# Shaping a nanobody against a type 12 methyltransferase

The target is methyltransferase type 12 from Pseudomonadota.

Target sequence: MACRSPKLALRQGCVLDLSEKWASGRFLEVGAGIGLMTRLFLDRGYWGCCYDLDLNSRQYLRRNLGSYGDRIEVIENFAVDEDADPLFEYLFAFEVLEHIADDYQSLSSWSRRLRPGGILMVSVPAHKHKFGQSDERVGHIKRYERADLLDLLSGAGYRVERIVNYGFPLTELSRRLSNCLFERASADEAKGRVQRSLQSSYSQPKSAGKVLGLISESAYRPFLALQRVFYRYDWGDGLVAVAIKTDD

Starting nanobody, numbered sequentially along the chain: QVQLQESGGGLVQAGGSLRLSCTTSGLRFSLYEYSWFRQAPGEEREFVGAINGANGDTDYADSVKGRFTISRDNAKNTFYLQMNSLKTEDTAVYYCAADSGRLSRRESDYRYWGQGTQVTVSS

Here is the predicted structure of the unmutated complex.
């Protein structure tokens, strides 16, 4: 991967930290995107299925995950015959719930795909007051507080084991810078400078991305370690929750 | 509808070899874990071995380790039991099974079962 956002790198680190002691097992990932989170578990010996609503993402997943062979299947239809499919040990949904109006119904539906005692792991953007234009541009309809996520998961048939905030301080600094630049671009749009804003999204040359990717790996390691200190505090810009499907 | 069908059983002399097959239908083969169990007359059903359909990891009962090998062919939705150096105490009905969630030696962990195939080892 030539270039990762700070939030993605720190989310990956958080997810790996929280799953460190887990035994490898059979997983279902909802909203797998291009497989960036999926590979973390495949590289740890997990196996299973992934799904994304977007057809282009599913095609990209098949290319990106092809080297894992039989250990991963990209499913075309999430509504699968429950009698013919296995129950999963793990269900993953990273950066999915914030796009769904009825997140309760989705979580309830997902619980039927988990074995009793199976593990759900989700990530969502944190802090309702931080909702801004960057969220709207990517299709977010909400951000979560710890208490909201706890109540939602508990009501949907899960027992919450952990909720942590990740990414402090690096993702907060990066988010504030991005919002500042976005406000300037919006002011320029009001003055009729939309073309310049669109061109800034194309400004990552591939050769510079490869070099930054190598530097980013080394530069992120201190922040990966640092964020662990802050998991218990409600300061990080994202949440990860681990919850267990109840036996009833 | 999920179905498992054993084949390849029969009569063999002690010291000989035999290969059993279990053909599956109605399931996503790579997602499941598969096992062989056996039941001798008057005995409880016992674990023989298991294989993970996705990665090929195996586990074997101590009584067959080194003599029996489990393998899979995902393209044919089939897994196998290669039995070598057979002994008269290997005489049993052999059953294939699927869906334990992870490799397991307990028969209660498997949801789907075949009808069984007889293996008889003569002295």
């Amino acid at each position: 991967m030539a270039c990762r956002s700070p939030k993605l790198a720190l989310r990956q680190g958080c997810v790996l930290d929280l799953s460190e002691k887990w035994a490898s097992g059979r997983f279902l990932e909802v909203g797998a995107g291009i497989g960036l989170m999926t590979r973390l578990f495949l590289d740890r010996g997990y196996w299973g299925c992934c799904y994304d609503l977007d057809l282009n993402s599913r095609q990209y997943l098949r290319r990106n995950l092809g080297s894992y062979g039989d250990r991963i299947e990209v499913i075309e239809n999430f509504a699968v015959d429950e009698d013919a499919d296995p129950l999963f040990e793990y269900l993953f949904a990273f950066e999915v719930l914030e796009h769904i109006a009825d997140d309760y119904q989705s979580l309830s539906s997902w619980s039927r795909r988990l074995r009793p005692g199976g593990i759900l792991m989700v990530s969502v953007p944190a802090h309702k007051h931080k909702f801004g234009q960057s969220d709207e541009r990517v299709g977010h309809i909400k951000r979560y507080e710890r208490a909201d996520l706890l109540d939602l998961l508990s009501g949907a048939g899960y027992r919450v084991e952990r909720i942590v905030n990740y990414g402090f301080p690096l993702t907060e600094l990066s988010r504030r810078l991005s919002n500042c630049l976005f406000e300037r671009a919006s002011a320029d749009e009001a003055k009729g400078r939309v073309q310049r804003s669109l061109q800034s999204s194309y400004s990552q040359p591939k050769s510079a991305g490869k070099v930054l990717g190598l530097i980013s790996e080394s530069a992120y390691r201190p922040f990966l370690a640092l964020q662990r200190v802050f998991y218990r505090y409600d300061w990080g810009d994202g949440l990860v929750a681990v919850a267990i499907k109840t036996d009833d | 509808q999920v179905q498992l069908q054993e084949s390849g059983g029969g009569l063999v002399q002690a010291g000989g070899s035999l290969r059993l097959s279990c053909t599956t239908s109605g399931l996503r083969f790579s997602l499941y874990e598969y096992s062989w169990f056996r039941q001798a007359p008057g005995e409880e059903r016992e674990f023989v071995g298991a294989i993970n359909g996705a990665n090929g990891d195996t586990d074997y009962a101590d009584s067959v380790k080194g003599r029996f090998t489990i393998s899979r062919d995902n393209a044919k939705n089939t897994f196998y039991l290669q039995m070598n150096s057979l002994k008269t105490e290997d005489t049993a009905v052999y059953y294939c099974a699927a869906d334990s969630g992870r490799l397991s030696r307990r028969e209660s962990d498997y949801r789907y079962w075949g009808q069984g195939t007889q293996v008889t080892v003569s002295s």

All structures and effects here come from computation, not from experiment.

## 1. L31I, Y32F, A54N and N55D

How does a nanobody with L31I and Y32F in CDR1 and A54N and N55D in CDR2 compare with the starting sequence? Its predicted affinity falls far short, and no reliable binding pose emerges. Originally, L31 and Y32 lie against target P86 and hydrogen-bond to target R26 and A84, respectively. A54 rests on target W47 and R71, and N55 on R71. With both loops changed, we cannot single out a culprit.

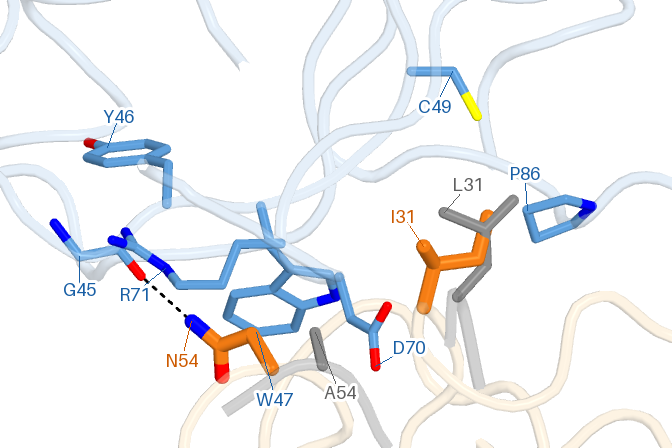
L31I and A54N near target W47, C49, R71 and P86, with old side chains gray, new ones orange and target residues blue. These views use one predicted model apiece and draw its polar contacts as dashes; the discussion ignores those that don't recur across predictions.

## 2. R111H

Would R111H, in CDR3, loosen the grip? Yes, the modelled grip weakens greatly, leaving no dependable pose. R111 only brushes target D83, D85 and L87. Its positive charge may suit that acidic loop, but such light contact does not explain so large a loss.

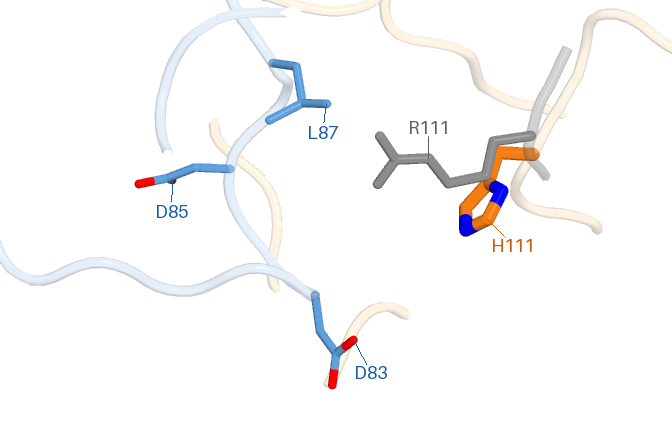
R111H beside target D83, D85 and L87.

## 3. N52Q

Does N52Q, in CDR2, sacrifice binding strength? Yes, predicted strength drops. Both amides lie against target W47, and the backbone of binder L31 even gains a hydrogen bond to that residue. The contacts leave the loss unexplained, though glutamine's extra length may fit less comfortably.

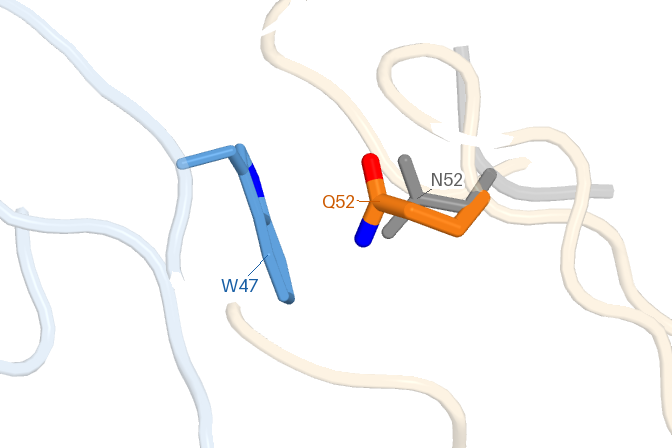
N52Q beside target W47.

## 4. A54N

How does A54N alone compare with the parent sequence, still our starting nanobody? It is predicted to bind far more weakly, with no convincing pose. Alanine's methyl group sits against target W47 and R71, where a larger, polar amide may lack room. This replacement would be enough to account for the first variant's loss.

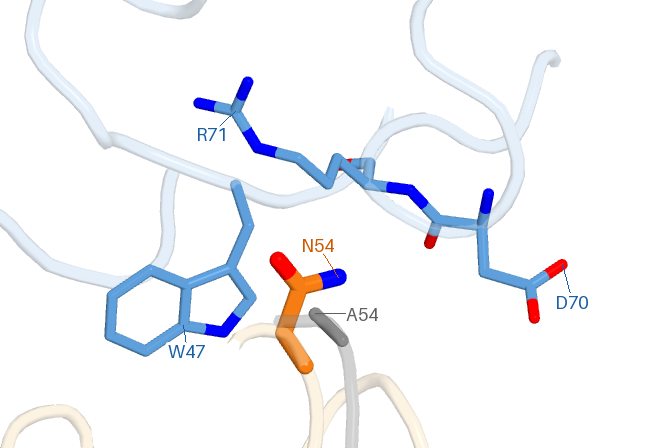
A54N among target W47, D70 and R71.

## 5. A54V

Would the nanobody lose grip with the nonpolar replacement A54V? Yes, the computed grip is much looser, and again no pose can be trusted. Since valine fares as badly as asparagine, bulk looks a likelier problem than polarity beside target W47 and R71.

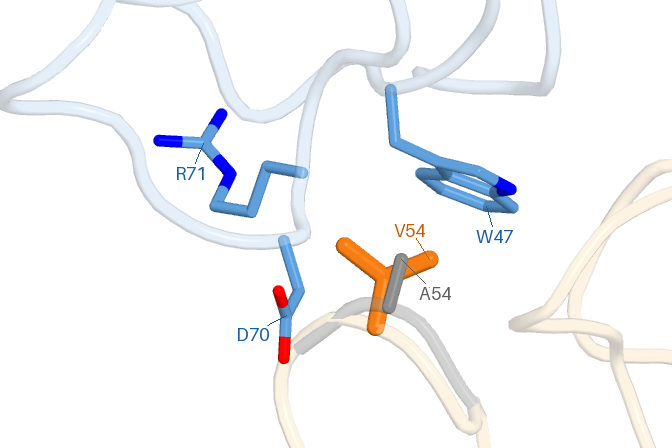
A54V among target W47, D70 and R71.

## 6. R28K, S30R, Y32N and G101A

Do R28K, S30R and Y32N in CDR1, with G101A in CDR3, cost binding strength? Yes, it is predicted to fall. Binder R28 forms salt bridges with target E73 and D85, whereas lysine keeps only the latter. R30 merely grazes target D70, which serine rested on, and N32 gives up tyrosine's hold on target A84 and P86. Binder A101 gains a backbone hydrogen bond with target R26 and packing on F88 and E89, apparently too little to compensate.

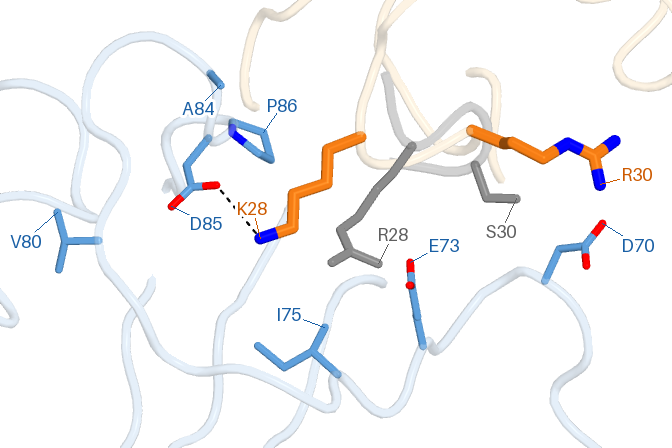
R28K and S30R near target D70, E73 and D85.

## 7. G101R

Where does G101R stand against the parent sequence? Its expected affinity is lower. Like the glycine, the arginine makes only glancing contacts, now with target R26 and E89. Elsewhere, binder L31 gains packing and binder R72 pairs with target D70, but binder N52 leaves target W47. A long, positive side chain may sit poorly near the target's R26 and R115.

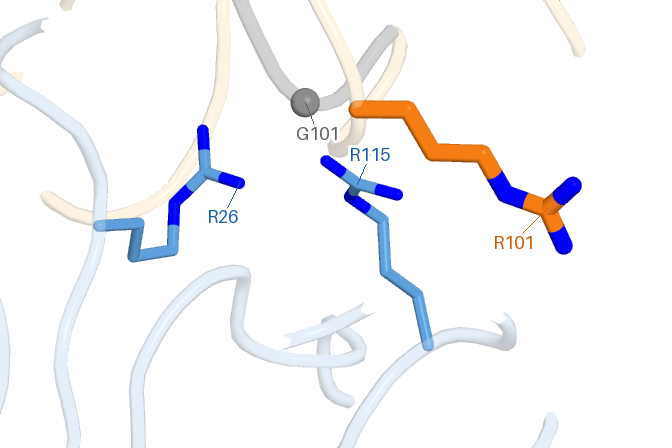
G101R near target R26 and R115.

## 8. S30R

Would S30R by itself weaken the hold? Yes, the modelled hold loosens. Arginine keeps serine's packing on target D70 and adds a salt bridge to it. However, binder R28 loses target E73 and binder L31 loses target C49, while other packing appears around target A84, P86 and E89. The new charge pair seems to come with a rearrangement that costs more than it brings.

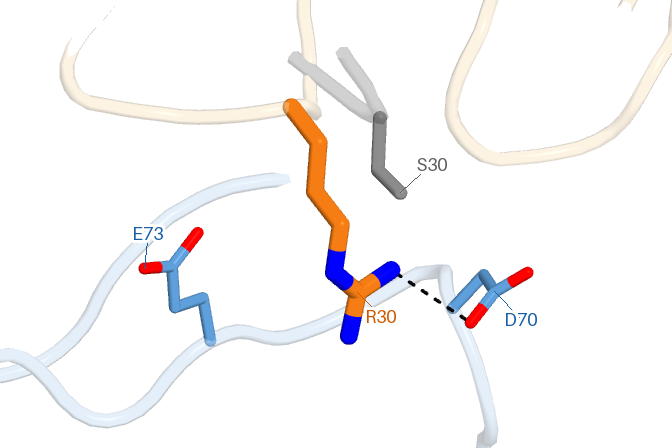
S30R near target D70 and E73.

## 9. G26N, L31W, R111Q and Y112F

Is strength sacrificed by G26N and L31W in CDR1 together with R111Q and Y112F in CDR3? Yes, the prediction is weaker binding. Binder W31 spreads over target R26, C49, E73, P86 and F88 and hydrogen-bonds to E73. The other three new residues make no lasting contact, and F112 lacks the hydroxyl that could bond to the backbone of target D83. Binder R28 also loses its salt bridge to target D85, and CDR2 loses packing on target W47 and R71. One large footprint does not guarantee a better interface.

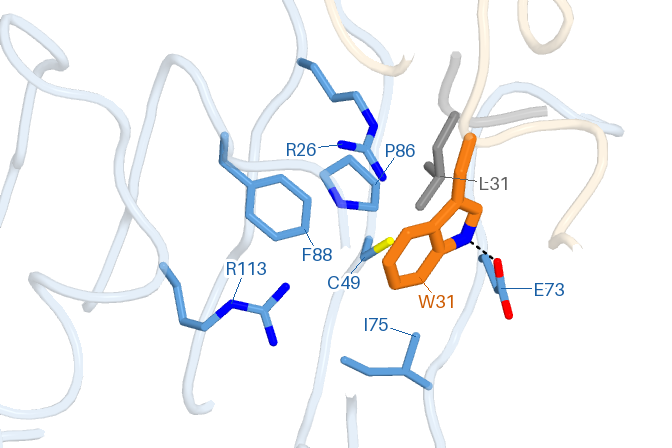
L31W among target R26, C49, E73, P86 and F88.

## 10. L27M, Y32E, A54P and G101P

How do L27M, Y32E, A54P and G101P together compare with the parent sequence? They fall far below it in predicted affinity, without a credible pose. Binder L27 and G101 had only faint contacts, but Y32E puts a negative charge where tyrosine met target A84 and P86, beside acidic D85. The prolines restrict two loops, one at the sensitive position 54. Any of these could contribute.

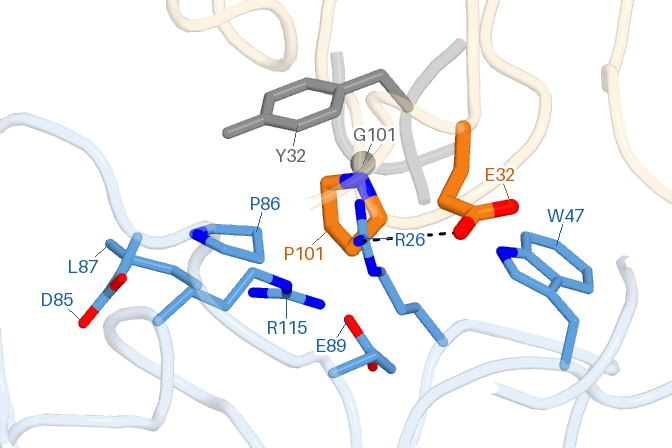
G101P and Y32E near target R26, W47, D85 and P86.

## 11. Y32N

If we made only Y32N, would the grip slacken? Yes, it is expected to. Tyrosine lies on target P86 and hydrogen-bonds to the backbone of A84, while the shorter asparagine bonds to target R26 instead. Binder L31 also leaves P86. New contacts from binder L31, D99 and R111 do not make up the difference, which suggests that CDR1's hold on this target loop matters.

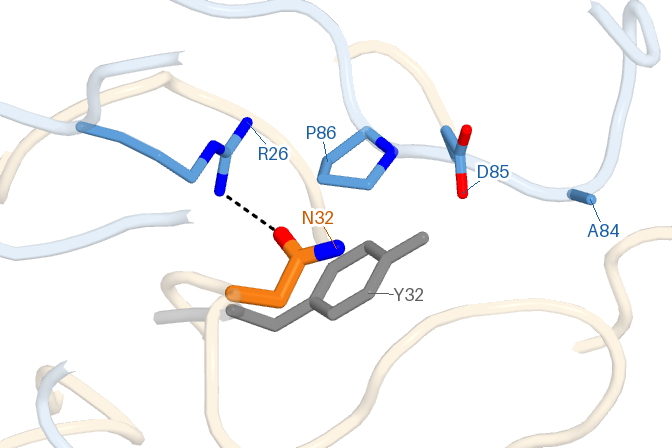
Y32N near target R26, A84, D85 and P86.

## 12. G26Q, S100R, G101N and R111D

Does combining G26Q in CDR1 with S100R, G101N and R111D in CDR3 give up strength? Yes, computed strength declines. Where serine only skimmed target R115, binder R100 hydrogen-bonds with target R26, E82, D85 and L87 and packs on P86 and L87. Binder N101 also bonds to target R26, while Q26 and D111 find no stable partner. These gains do not explain the decline, though D111 may be repelled by the target's acidic loop.

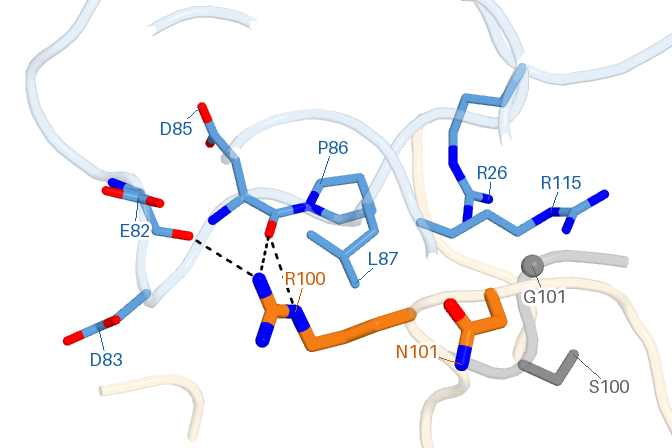
S100R and G101N near target R26, E82, D85, P86 and L87, with the old binder laid onto the new pose.

## 13. R28K, N52S, D99N and R102P

How does a variant with R28K, N52S, D99N and R102P, spanning all three CDRs, measure up? Its predicted binding is far weaker, and its pose is uncertain. Binder D99 had salt bridges to target R26 and R115, and binder R102 to target E89, which neutral replacements cannot reproduce. Binder R28's charge pairs and N52's packing on target W47 are also at stake. Lost charge pairing is a plausible cause, but no single replacement is isolated.

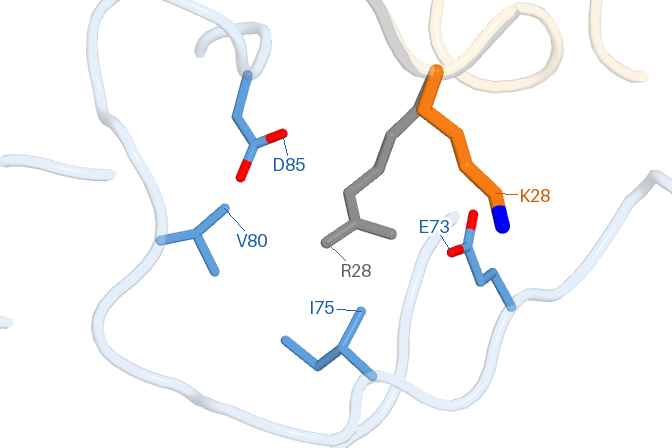
R28K near target E73 and D85, with the variant laid onto the earlier design's pose.

## 14. L27Y, L31I, Y32F and Y112N

Would L27Y, L31I and Y32F in CDR1, with Y112N in CDR3, loosen the grip? No, the predicted grip tightens, and this variant becomes the parent sequence. Binder Y27 packs on target P86, where leucine only grazed A84. I31 keeps P86 but drops leucine's other contacts, F32 moves to target W47 and D70, and N112 loses the bond to target D83.

Binder R28 trades target E73 for hydrogen bonds to the backbone of A79 and A84, and binder S30 leaves target D70. CDR1 seems to settle into a better arrangement, although the credit belongs to the four replacements together.

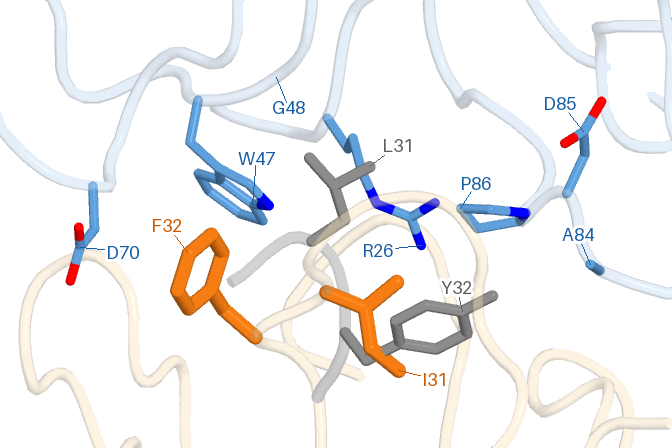
L31I and Y32F near target R26, W47, D70 and P86.

## 15. F32Y

Does restoring tyrosine with F32Y sacrifice strength in this new parent? Yes, modelled strength falls. The ring leaves target W47 and D70 and regains its contacts with A84 and P86. Binder Y27 and I31 both lose P86, binder S100 loses a hydrogen bond to target R115, and binder R102 comes close to that like-charged residue. The recovered bond to A84 apparently does not offset these changes.

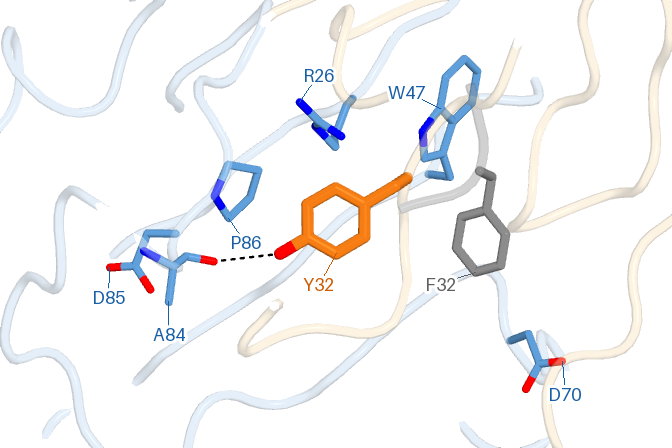
F32Y among target W47, D70, A84 and P86.

## 16. F32R

How does F32R compare with the parent sequence? It comes out ahead in predicted affinity and is carried forward. Arginine leaves phenylalanine's place on target W47 and D70, packs on P86 and hydrogen-bonds to the backbone of A84. Binder Y27 loses P86, and binder S100 and D109 lose bonds to target R115.

Tyrosine reaches the same two partners, so those contacts alone cannot explain the gain. Arginine's flexibility and positive charge may better suit a target loop bearing E82, D83 and D85.

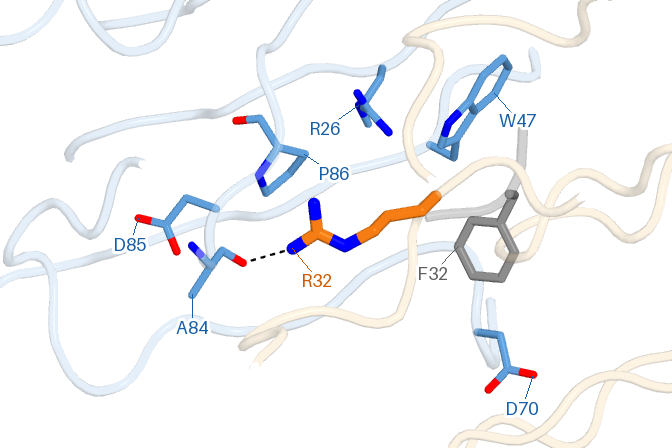
F32R among target W47, D70, A84, D85 and P86.

## 17. A54T

Would A54T cost the R32-bearing parent its grip? Yes, the computed grip loosens greatly. Alanine here touches only target W47, while threonine touches both W47 and R71. The added contact does not explain the loss, but every larger residue tried at this position accompanies a steep decline, suggesting a tight space.

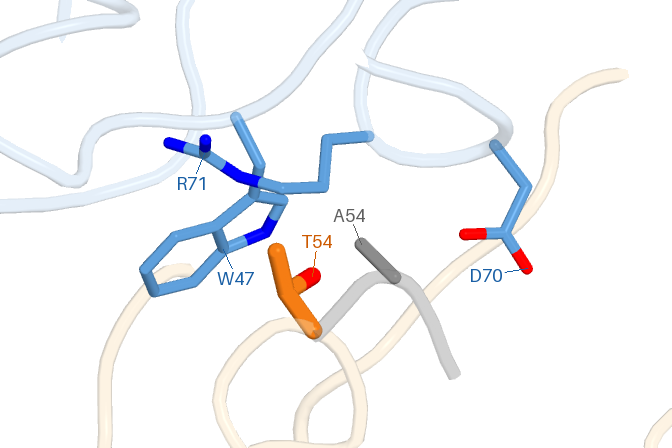
A54T among target W47, D70 and R71.

## What this target wants from a binder

The best design is variant 16, carrying L27Y, L31I, Y32R and Y112N relative to the start. It is predicted to bind far better than the starting nanobody, with moderate confidence in the modelled interface.

Final sequence: QVQLQESGGGLVQAGGSLRLSCTTSGYRFSIREYSWFRQAPGEEREFVGAINGANGDTDYADSVKGRFTISRDNAKNTFYLQMNSLKTEDTAVYYCAADSGRLSRRESDYRNWGQGTQVTVSS

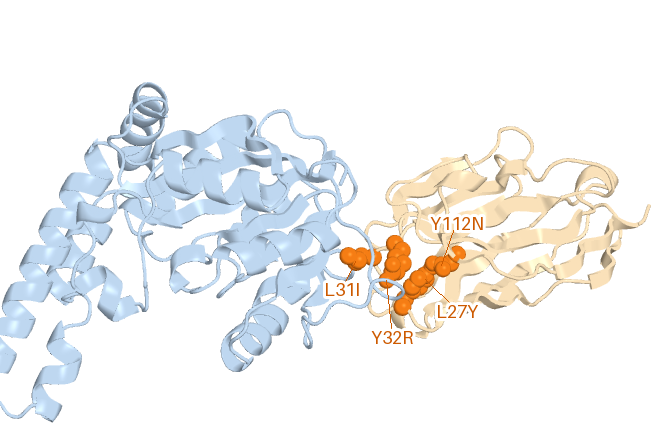
The whole final complex, with the target pale blue, the binder pale orange and side chains that differ from the start as orange spheres.

The predictions favor an interface led by CDR1, with arginines facing the target's acidic loop. Binder R28 pairs with target D85 and bonds to the backbone of N77, A79 and A84, despite lying near target R113. Binder R32 holds A84 and P86, and does better there than either aromatic residue. Between them, hydrophobic F29 and I31 cover the target surface around C49, with F29 reaching I75 and P86, while the small S30 hydrogen-bonds to target E73.

Complementary charges surround this core. Binder E33 and D99 pair with target R26, framework R72 and N74 engage target D70, and binder R111 bonds to the backbone of target E82 and D85. In CDR2, compact N52 and A54 rest on target W47, and N55 on R71.

Above all, the predictions argue against enlarging binder A54 or putting histidine at 111. They also disfavor glutamine at 52, asparagine at 32 and arginine at 30 or 101. An added contact is best judged by what happens to the rest of the interface.